Student: The target is a heme-binding protein from a Dehalococcoidia bacterium.

Its sequence is: MPLEYNVLELAEAQKLVDVAIDYVSKNNLPPAAIVVCDKFGEILAGARMDGCSHMYWHSAHRKAYSSAIFERDTEGLIDFWAGQERNGHKGPMDWNDTMLTTLSGGLVVCNGVGDGPYGGFAVVGGIGVSTEEPADEYRIAEVAIESLGDGFRHRRDWN

The starting minibinder is: SLDESEDSLIILIRDRDGNESYVRVAFTGEPQRVRDASGNEYEAVASRSEDGKVAYRFAIRRLN

In silico complex, binder last:
Amino acid sequence: MPLEYNVLELAEAQKLVDVAIDYVSKNNLPPAAIVVCDKFGEILAGARMDGCSHMYWHSAHRKAYSSAIFERDTEGLIDFWAGQERNGHKGPMDWNDTMLTTLSGGLVVCNGVGDGPYGGFAVVGGIGVSTEEPADEYRIAEVAIESLGDGFRHRRDWN
Amino acid sequence: SLDESEDSLIILIRDRDGNESYVRVAFTGEPQRVRDASGNEYEAVASRSEDGKVAYRFAIRRLN
Repeated sequence: MPLEYNVLELAEAQKLVDVAIDYVSKNNLPPAAIVVCDKFGEILAGARMDGCSHMYWHSAHRKAYSSAIFERDTEGLIDFWAGQERNGHKGPMDWNDTMLTTLSGGLVVCNGVGDGPYGGFAVVGGIGVSTEEPADEYRIAEVAIESLGDGFRHRRDWN
Repeated sequence: SLDESEDSLIILIRDRDGNESYVRVAFTGEPQRVRDASGNEYEAVASRSEDGKVAYRFAIRRLN
């Protein structure tokens, strides 16, 4: 369970990484890089499997950071930026944050009670997964989050 | 950031105030307490797999 102030514990962050690696290995998927950040975007855990380029570690880090900071899966950032542009704002240019990415494979990690668009769950962090086969990334991250048990979840589609 | 050597991982920690520090975590597979130059304390763990399939894995958390 998270502490009173909605943070991932060391054991929880470690388990996210370990389960992701196990899933990749058991399913004979291409080697992956996995990064877990807290809700402030600070790294809590990570791994790079042998054969996975260091460039994928960089992208996994950016995915974890982006999902944590913007409190949504990285695919949701595409819609966010499109909305900024439609409303006439400079949006991402004004942020000038080189860590931000809209690449798929970043999932927000939630638990506890919140009042945001994520079904009332509070954001505790983000996880990013990068591999040479992008289609694998979402499920790897999803399985990791599910392994933490009751109360942990990623963003649900907004109705 | 990360940098690795044969027996340890060096992790660059950037806090929410923008301060940077480096923490060294040995590949022991066991939880350890480590400190940065500013005296901040962390609980951390790092390892590599024996079969070479995992180049590095780690978890780290600030204690104070």

Tutor: All the structures and binding changes here are computational predictions, with no measurement to confirm them.

Student: What does p.Leu2Tyr do to the binder?

Tutor: Predicted affinity is essentially unchanged. Leu2, in a loop near the binder's N-terminus, rests against Trp57 on a target helix. The larger tyrosine finds no lasting partner in this design, so that contact disappears at little apparent cost. The starting design remains the incumbent.

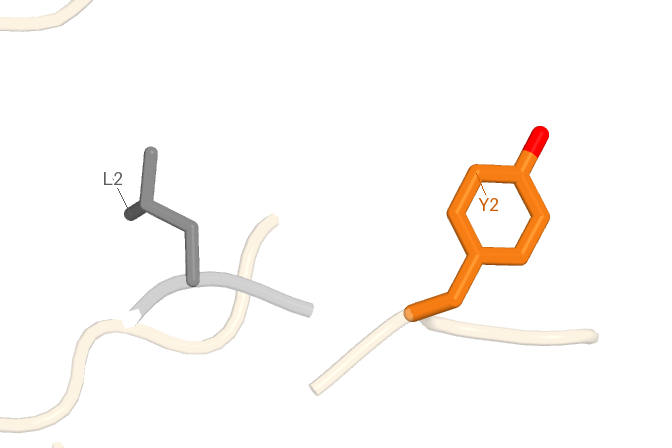
Close-up of p.Leu2Tyr with the old binder laid onto the new pose, old side chain gray and new one orange; target residues would be blue, but none is near enough to draw. In every panel, a dashed line is a polar contact in that particular model; the text follows the consensus of the predictions, so the two can differ.

Student: And p.Lys53Arg?

Tutor: There is no real change in predicted affinity, and the mutation is not kept. This binder loop residue makes a backbone-to-backbone hydrogen bond with the target's Asp50. Such a bond needs no particular side chain, and arginine preserves both it and the positive charge.

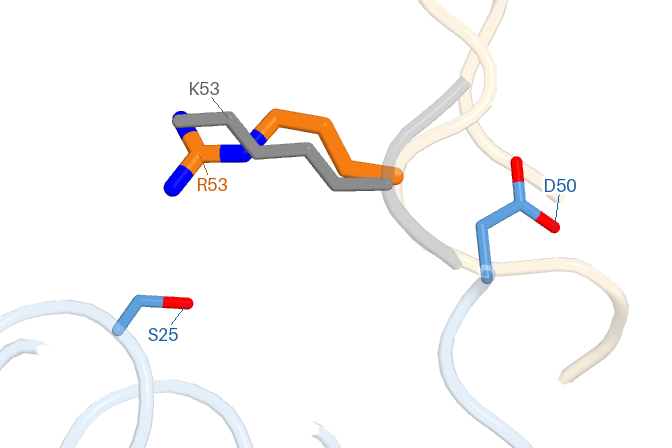
Close-up of p.Lys53Arg with target residues Ser25 and Asp50.

Student: What about p.Tyr56Phe?

Tutor: Predicted affinity increases greatly. Position 56 lies in the binder's fifth strand, which pairs with a target strand. Both tyrosine and phenylalanine lie against the target's Ala47, Arg48 and Trp57 and hydrogen-bond to Arg48 through the backbone, so the contacts alone don't explain the gain. Perhaps the site suits an aromatic ring but charges a price for burying tyrosine's hydroxyl. This design becomes the incumbent.

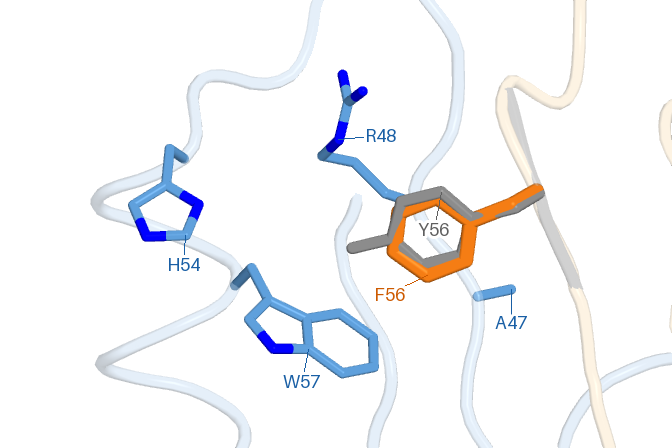
Close-up of p.Tyr56Phe with target residues Ala47, Arg48, His54 and Trp57.

Student: How does p.Glu4Arg fare?

Tutor: It brings a large decrease in predicted affinity. Glu4, in the binder's N-terminal loop, forms a salt bridge with the target's Arg48. With arginine there, the binder cannot be placed reliably on the target. The likely cause is that an attraction between opposite charges gives way to repulsion between like ones. Glu4 stays.

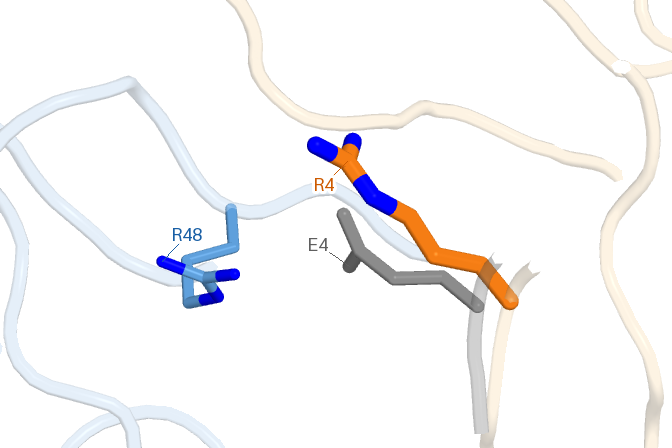
Close-up of p.Glu4Arg with target residue Arg48.

Student: What happens with p.Ile60Leu?

Tutor: Predicted affinity decreases. Ile60, further along the fifth strand, nestles against the target's Ile43 and Leu44. Leucine keeps the backbone hydrogen bond to Leu44 but loses the side-chain packing, and a new contact between the binder's Arg61 and the target's Glu9 does not compensate. The two side chains are isomers, so shape probably matters: isoleucine branches next to the backbone, which also suits a strand. The incumbent keeps Ile60.

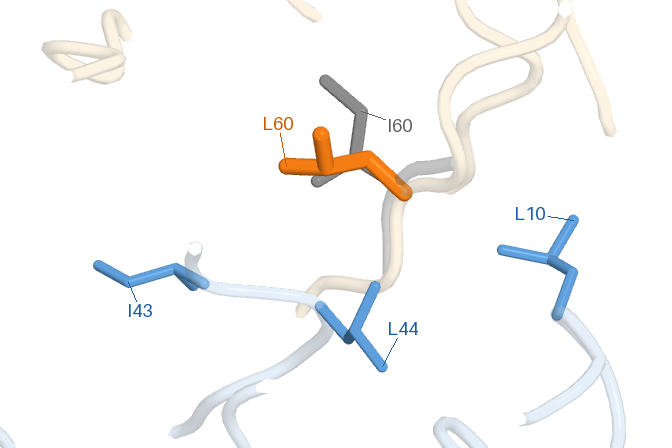
Close-up of p.Ile60Leu with target residues Leu10, Ile43 and Leu44.

Student: What comes of p.Leu2Tyr + p.Ala59Ile?

Tutor: Together they increase predicted affinity, and both are carried forward. Tyr2 now leans on the target's His58 and hydrogen-bonds to His54 through a backbone atom, where leucine had no stable contact in the incumbent. Ile59, on the fifth strand, offers more hydrophobic surface to the same target residues that alanine met, Leu10 and Gln14.

Elsewhere, the binder's Ile11 reaches the target's Ile43, its Leu12 reaches His61, and its Arg14 hydrogen-bonds to Tyr65, while its Glu43 leaves the target's Leu10. Tyr2 alone made no difference on the starting design, but that was a different background, so neither mutation can take the credit.

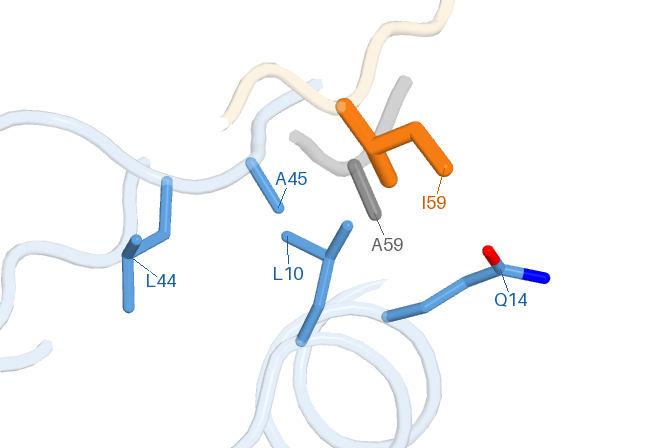
Close-up of p.Ala59Ile with target residues Leu10, Gln14, Leu44 and Ala45.

Student: And p.Ser49Asp?

Tutor: Predicted affinity holds level, so the incumbent stands. Neither serine nor aspartate at this binder loop position engages the target consistently, leaving the added charge without a partner. The binder's Lys53 gains a salt bridge to the target's Asp22 and Tyr2 loses its bond to the target's His54, with no net effect.

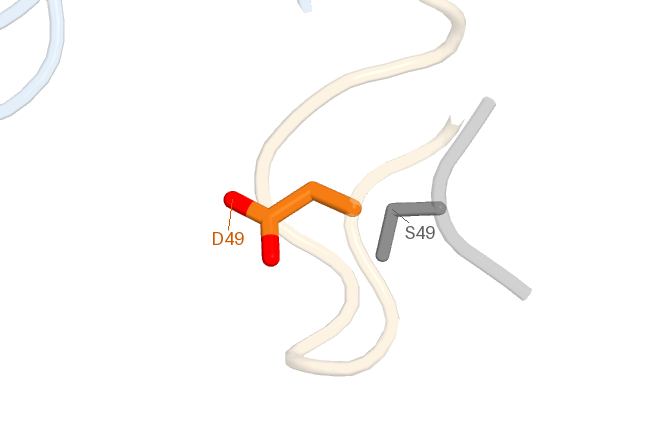
Close-up of p.Ser49Asp, with no target residue near enough to draw.

Student: What does p.Ile10Val do?

Tutor: It leaves predicted affinity about where it was. Ile10, in the binder's first strand, only grazes the target's Trp57, and the shorter valine falls out of reach. The binder's Glu4 also picks up a contact with the target's His54. So marginal a touch at position 10 seems to be worth little, and the mutation is set aside.

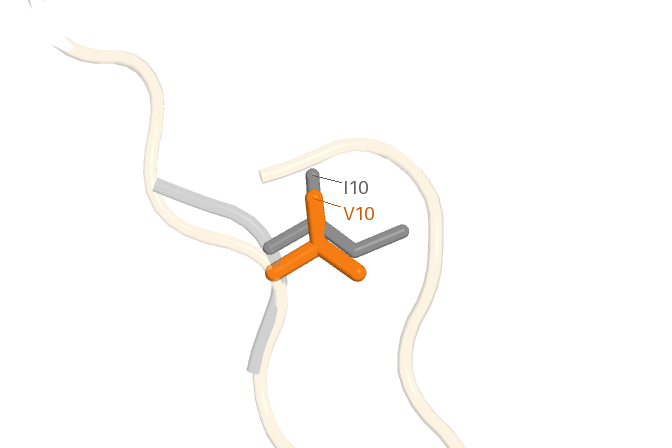
Close-up of p.Ile10Val, with no target residue near enough to draw.

Student: What about p.Ala55Leu?

Tutor: Predicted affinity is much the same. Ala55, early in the fifth strand, touches the target's Arg48 and makes backbone hydrogen bonds with Arg48 and Asp50. Leucine keeps the Arg48 interactions and spreads onto Met49 and Asp50, but the hydrogen bond to Asp50 goes. There is apparently room for bulk here without a reward for it, and Ala55 stays.

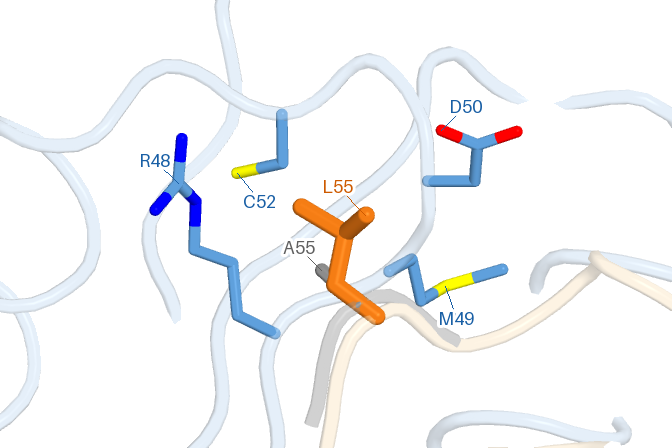
Close-up of p.Ala55Leu with target residues Arg48, Met49, Asp50 and Cys52.

Student: How does p.Ser1Val + p.Ile60Glu fare?

Tutor: Predicted affinity decreases sharply, and both mutations are dropped. The binder's terminal Ser1 only brushes the target's His58, whereas Ile60 sits against the target's Ile43 and Leu44. The variant has no dependable bound arrangement from which to read new contacts. I suspect the glutamate, which would bring a charge to a hydrophobic spot near the target's acidic Asp38 and Glu42, but this design cannot separate the two effects.

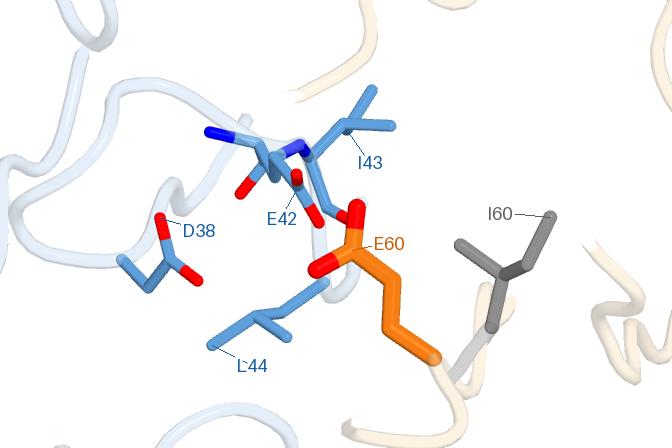
Close-up of p.Ile60Glu, with the variant laid onto the earlier design's pose, showing target residues Asp38, Glu42, Ile43 and Leu44.

Student: What happens with p.Ile59Leu + p.Arg61Asn?

Tutor: The pair makes no appreciable difference to predicted affinity and is not kept. Both sit on the fifth strand. Leu59 retains the target's Leu10 and Gln14 and adds Ala45, while Asn61 touches Leu10 as arginine did. The binder's Tyr2 loses its bond to the target's His54, and its Leu12 parts from His61. This face of the strand seems fairly tolerant, although opposing effects could be cancelling.

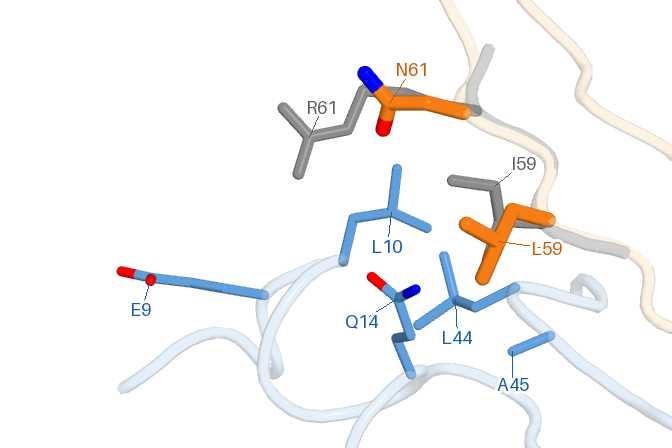
Close-up of p.Ile59Leu + p.Arg61Asn with target residues Glu9, Leu10, Gln14, Leu44 and Ala45.

Student: And p.Arg16Glu?

Tutor: A steep decrease in predicted affinity follows. Arg16, in a binder loop, lies against the target's Phe40 and Glu42, holding Glu42 by a salt bridge and a backbone hydrogen bond. Glutamate keeps only Phe40, presumably because the acidic Glu42 now repels it. The binder's Ile59 gains the target's Ala45, but its Tyr2, Leu12 and Arg14 lose their links to His54, His61 and Tyr65, respectively. Arg16 is retained.

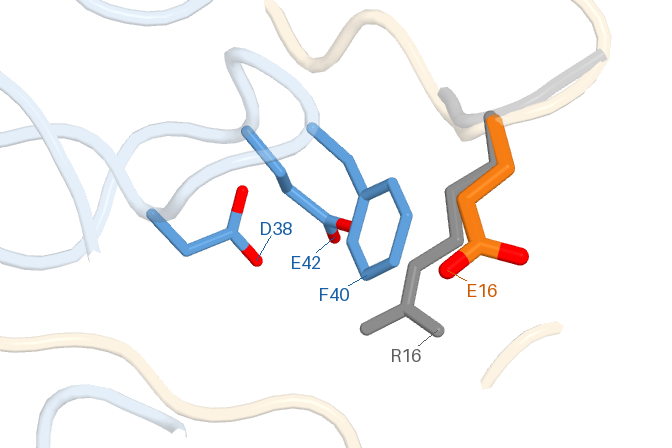
Close-up of p.Arg16Glu with target residues Asp38, Phe40 and Glu42.

Student: What comes of p.Leu12His + p.Phe58Ala?

Tutor: Predicted affinity decreases by a wide margin, so the incumbent stays. In the binder's first strand, His12 meets the target's Met99 instead of His61. In the fifth, Phe58 covers the target's Ile43, Ala45, Gly46 and Trp57, and alanine keeps only the backbone bond to Gly46. The binder's Ile11, Phe56 and Ile60 also lose some packing, though its Arg14 settles against the target's Tyr65. Removing the ring plausibly hollows out the hydrophobic center, but the histidine may share the blame.

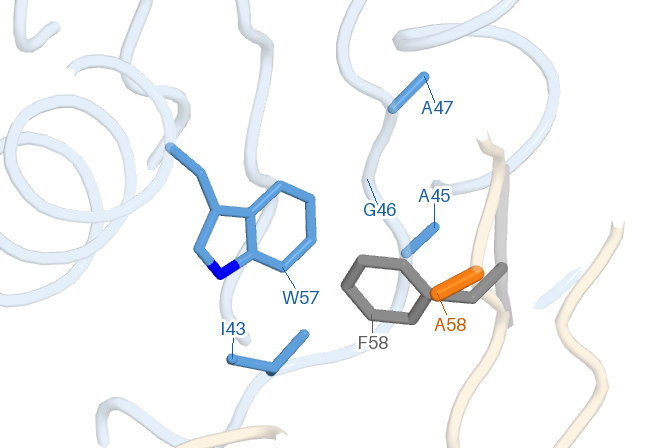
Close-up of p.Phe58Ala with target residues Ile43, Ala45, Gly46, Ala47 and Trp57.

Student: What does p.Phe56Ile do?

Tutor: It decreases predicted affinity heavily. Phe56 fits against the target's Ala47, Arg48 and Trp57, whereas with isoleucine no trustworthy docking emerges. Being hydrophobic is evidently not enough. Taken with the tyrosine result, this suggests that the site wants a flat ring without a polar tip. Phe56 stays.

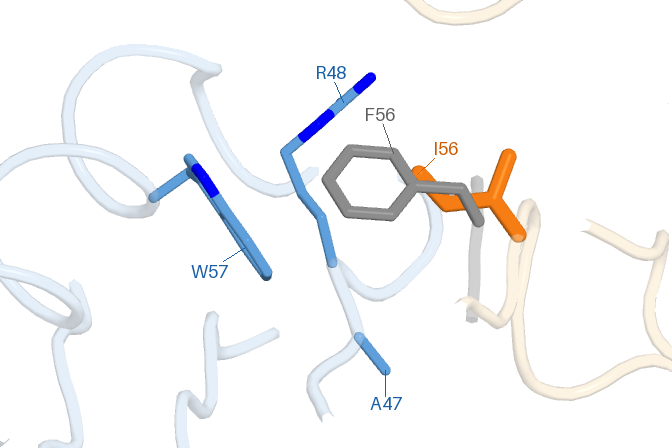
Close-up of p.Phe56Ile with target residues Ala47, Arg48 and Trp57.

Student: What about p.Ile60Trp?

Tutor: Predicted affinity shows a large decrease, and Ile60 is kept. Tryptophan still touches the target's Ile43 and keeps the backbone bond to Leu44, but no longer packs against Leu44. The binder shifts, pulling its Ile11, Leu12 and Phe56 away from the target's Ile43, His61 and Ala47, respectively. The ring is probably too bulky for a site where even leucine's shape fits less well.

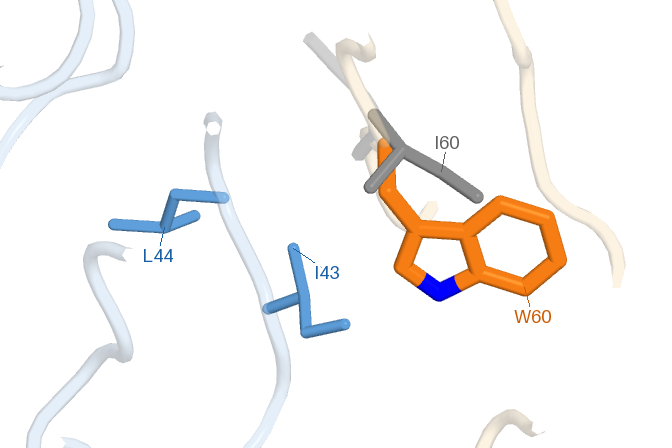
Close-up of p.Ile60Trp with target residues Ile43 and Leu44.

Student: How does p.Leu12Pro fare?

Tutor: Predicted affinity increases, making this the new incumbent. Leucine at this first-strand position touches the target's His61, and proline reaches both His61 and Trp57. Proline often disrupts strands because it lacks a backbone NH, but here its compact ring may sit well against those aromatic side chains. It might also stiffen the binder locally.

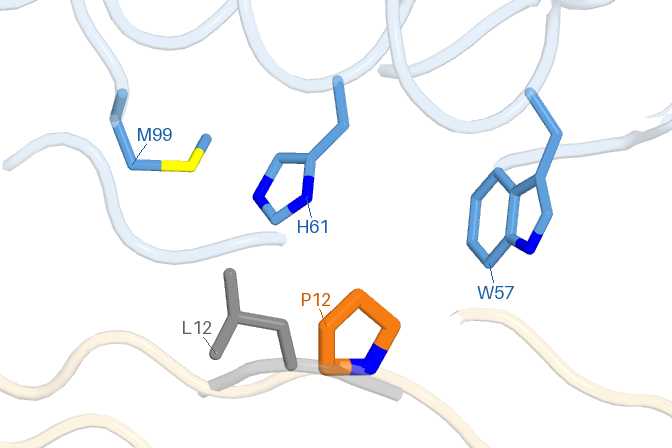
Close-up of p.Leu12Pro with target residues Trp57, His61 and Met99.

Student: What happens with p.Lys53Arg on this incumbent?

Tutor: Predicted affinity hardly moves, and Lys53 stays. Arginine keeps the backbone bond to the target's Asp50 and this time adds a salt bridge to Asp22. A charge pair at the rim of an interface can be worth little, since water competes for both partners, and that may be the case here.

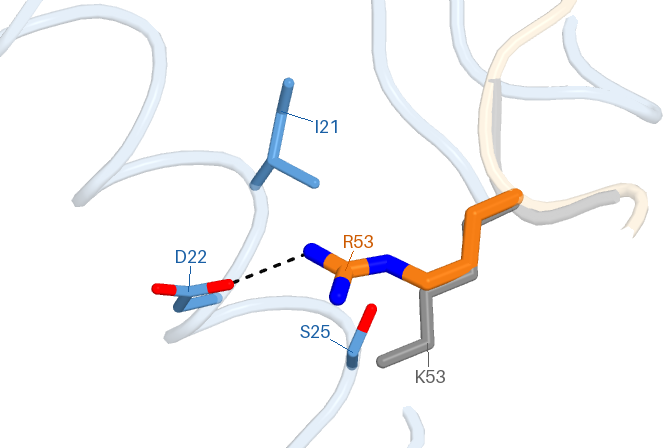
Close-up of p.Lys53Arg with target residues Ile21, Asp22 and Ser25.

Student: And p.Lys53Arg + p.Ile59Ala?

Tutor: Predicted affinity is again about equal to the incumbent's, so neither is adopted. Arg53 bridges to the target's Asp22 as before, and Ala59 touches the target's Leu10 and Gln14 just as isoleucine does. Since Arg53 alone is neutral, the bulk of Ile59 seems dispensable in this background.

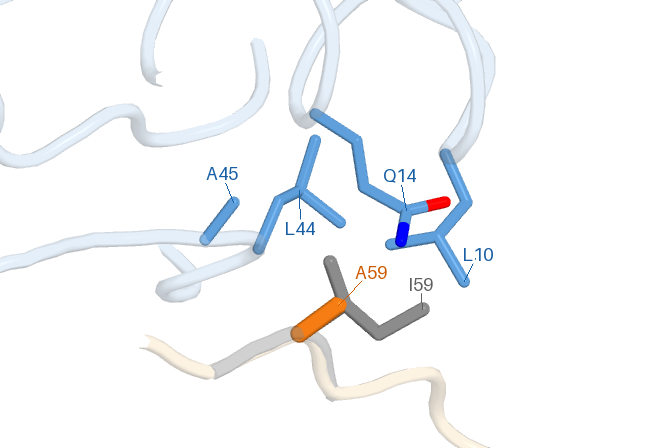
Close-up of p.Ile59Ala with target residues Leu10, Gln14, Leu44 and Ala45.

Student: What comes of p.Ser49Asp + p.Lys53Arg?

Tutor: No meaningful change in predicted affinity results, and the incumbent stands. Asp49, like serine, has no regular target partner. Arg53 holds the target's Asp50 through the backbone and Asp22 through its charge, and the binder's Arg61 gains a contact with the target's Leu10. These loop mutations appear as neutral together as they are apart.

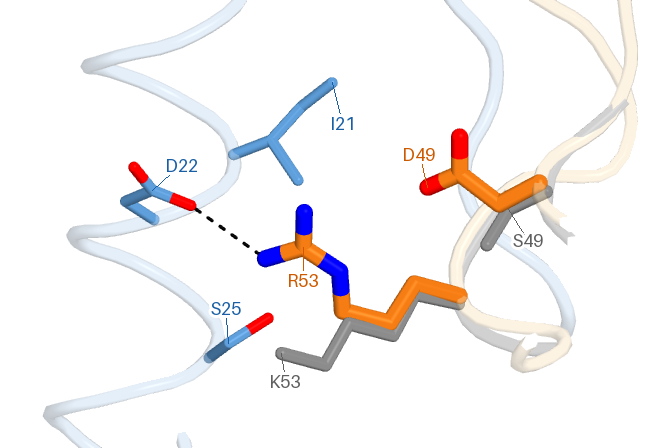
Close-up of p.Ser49Asp + p.Lys53Arg with target residues Ile21, Asp22 and Ser25.

Student: Which design is best overall?

Tutor: The one carrying p.Leu2Tyr + p.Leu12Pro + p.Tyr56Phe + p.Ala59Ile. Its predicted affinity is far higher than the starting design's, and its interface is modelled with confidence.

Its sequence is: SYDESEDSLIIPIRDRDGNESYVRVAFTGEPQRVRDASGNEYEAVASRSEDGKVAFRFIIRRLN

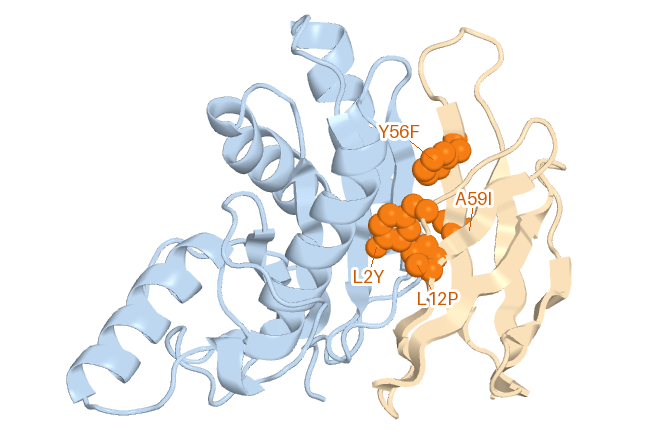
The whole final complex, with the target pale blue, the binder pale orange and the side chains that differ from the start as orange spheres.

Student: So what does this target want from a binder?

Tutor: The predictions favor a binder strand that pairs, backbone to backbone, with the target's Leu44, Gly46 and Arg48, and carries closely fitting hydrophobic side chains. Binder position 56 does best with phenylalanine, against the target's Ala47, Arg48 and Trp57, and position 60 with isoleucine, against Ile43 and Leu44. Between them, Phe58 looks important too, although it was never changed alone.

Alongside, the target's helix bearing Trp57 and His61 favors proline over leucine at binder position 12. The binder's Tyr2 also lies along that helix in the final model, though its own contribution is unproven. Charges should complement the target, with an acidic residue at binder position 4 for Arg48 and a basic one at 16 for Glu42. The final model also pairs the binder's Arg14, Arg57 and Arg62 with the target's Asp97, Asp18 and Glu42, but those positions are untested.

The predictions disfavor reversing the charge at binder position 4 or 16, putting a hydroxyl on the ring at 56 or swapping that ring for isoleucine, and reshaping or enlarging Ile60. A charge at 60 and a small residue at 58 are probably also best avoided. Positions 10, 49, 53, 55, 59 and 61 appear to tolerate the substitutions tried, and extra contacts there do not by themselves raise predicted affinity.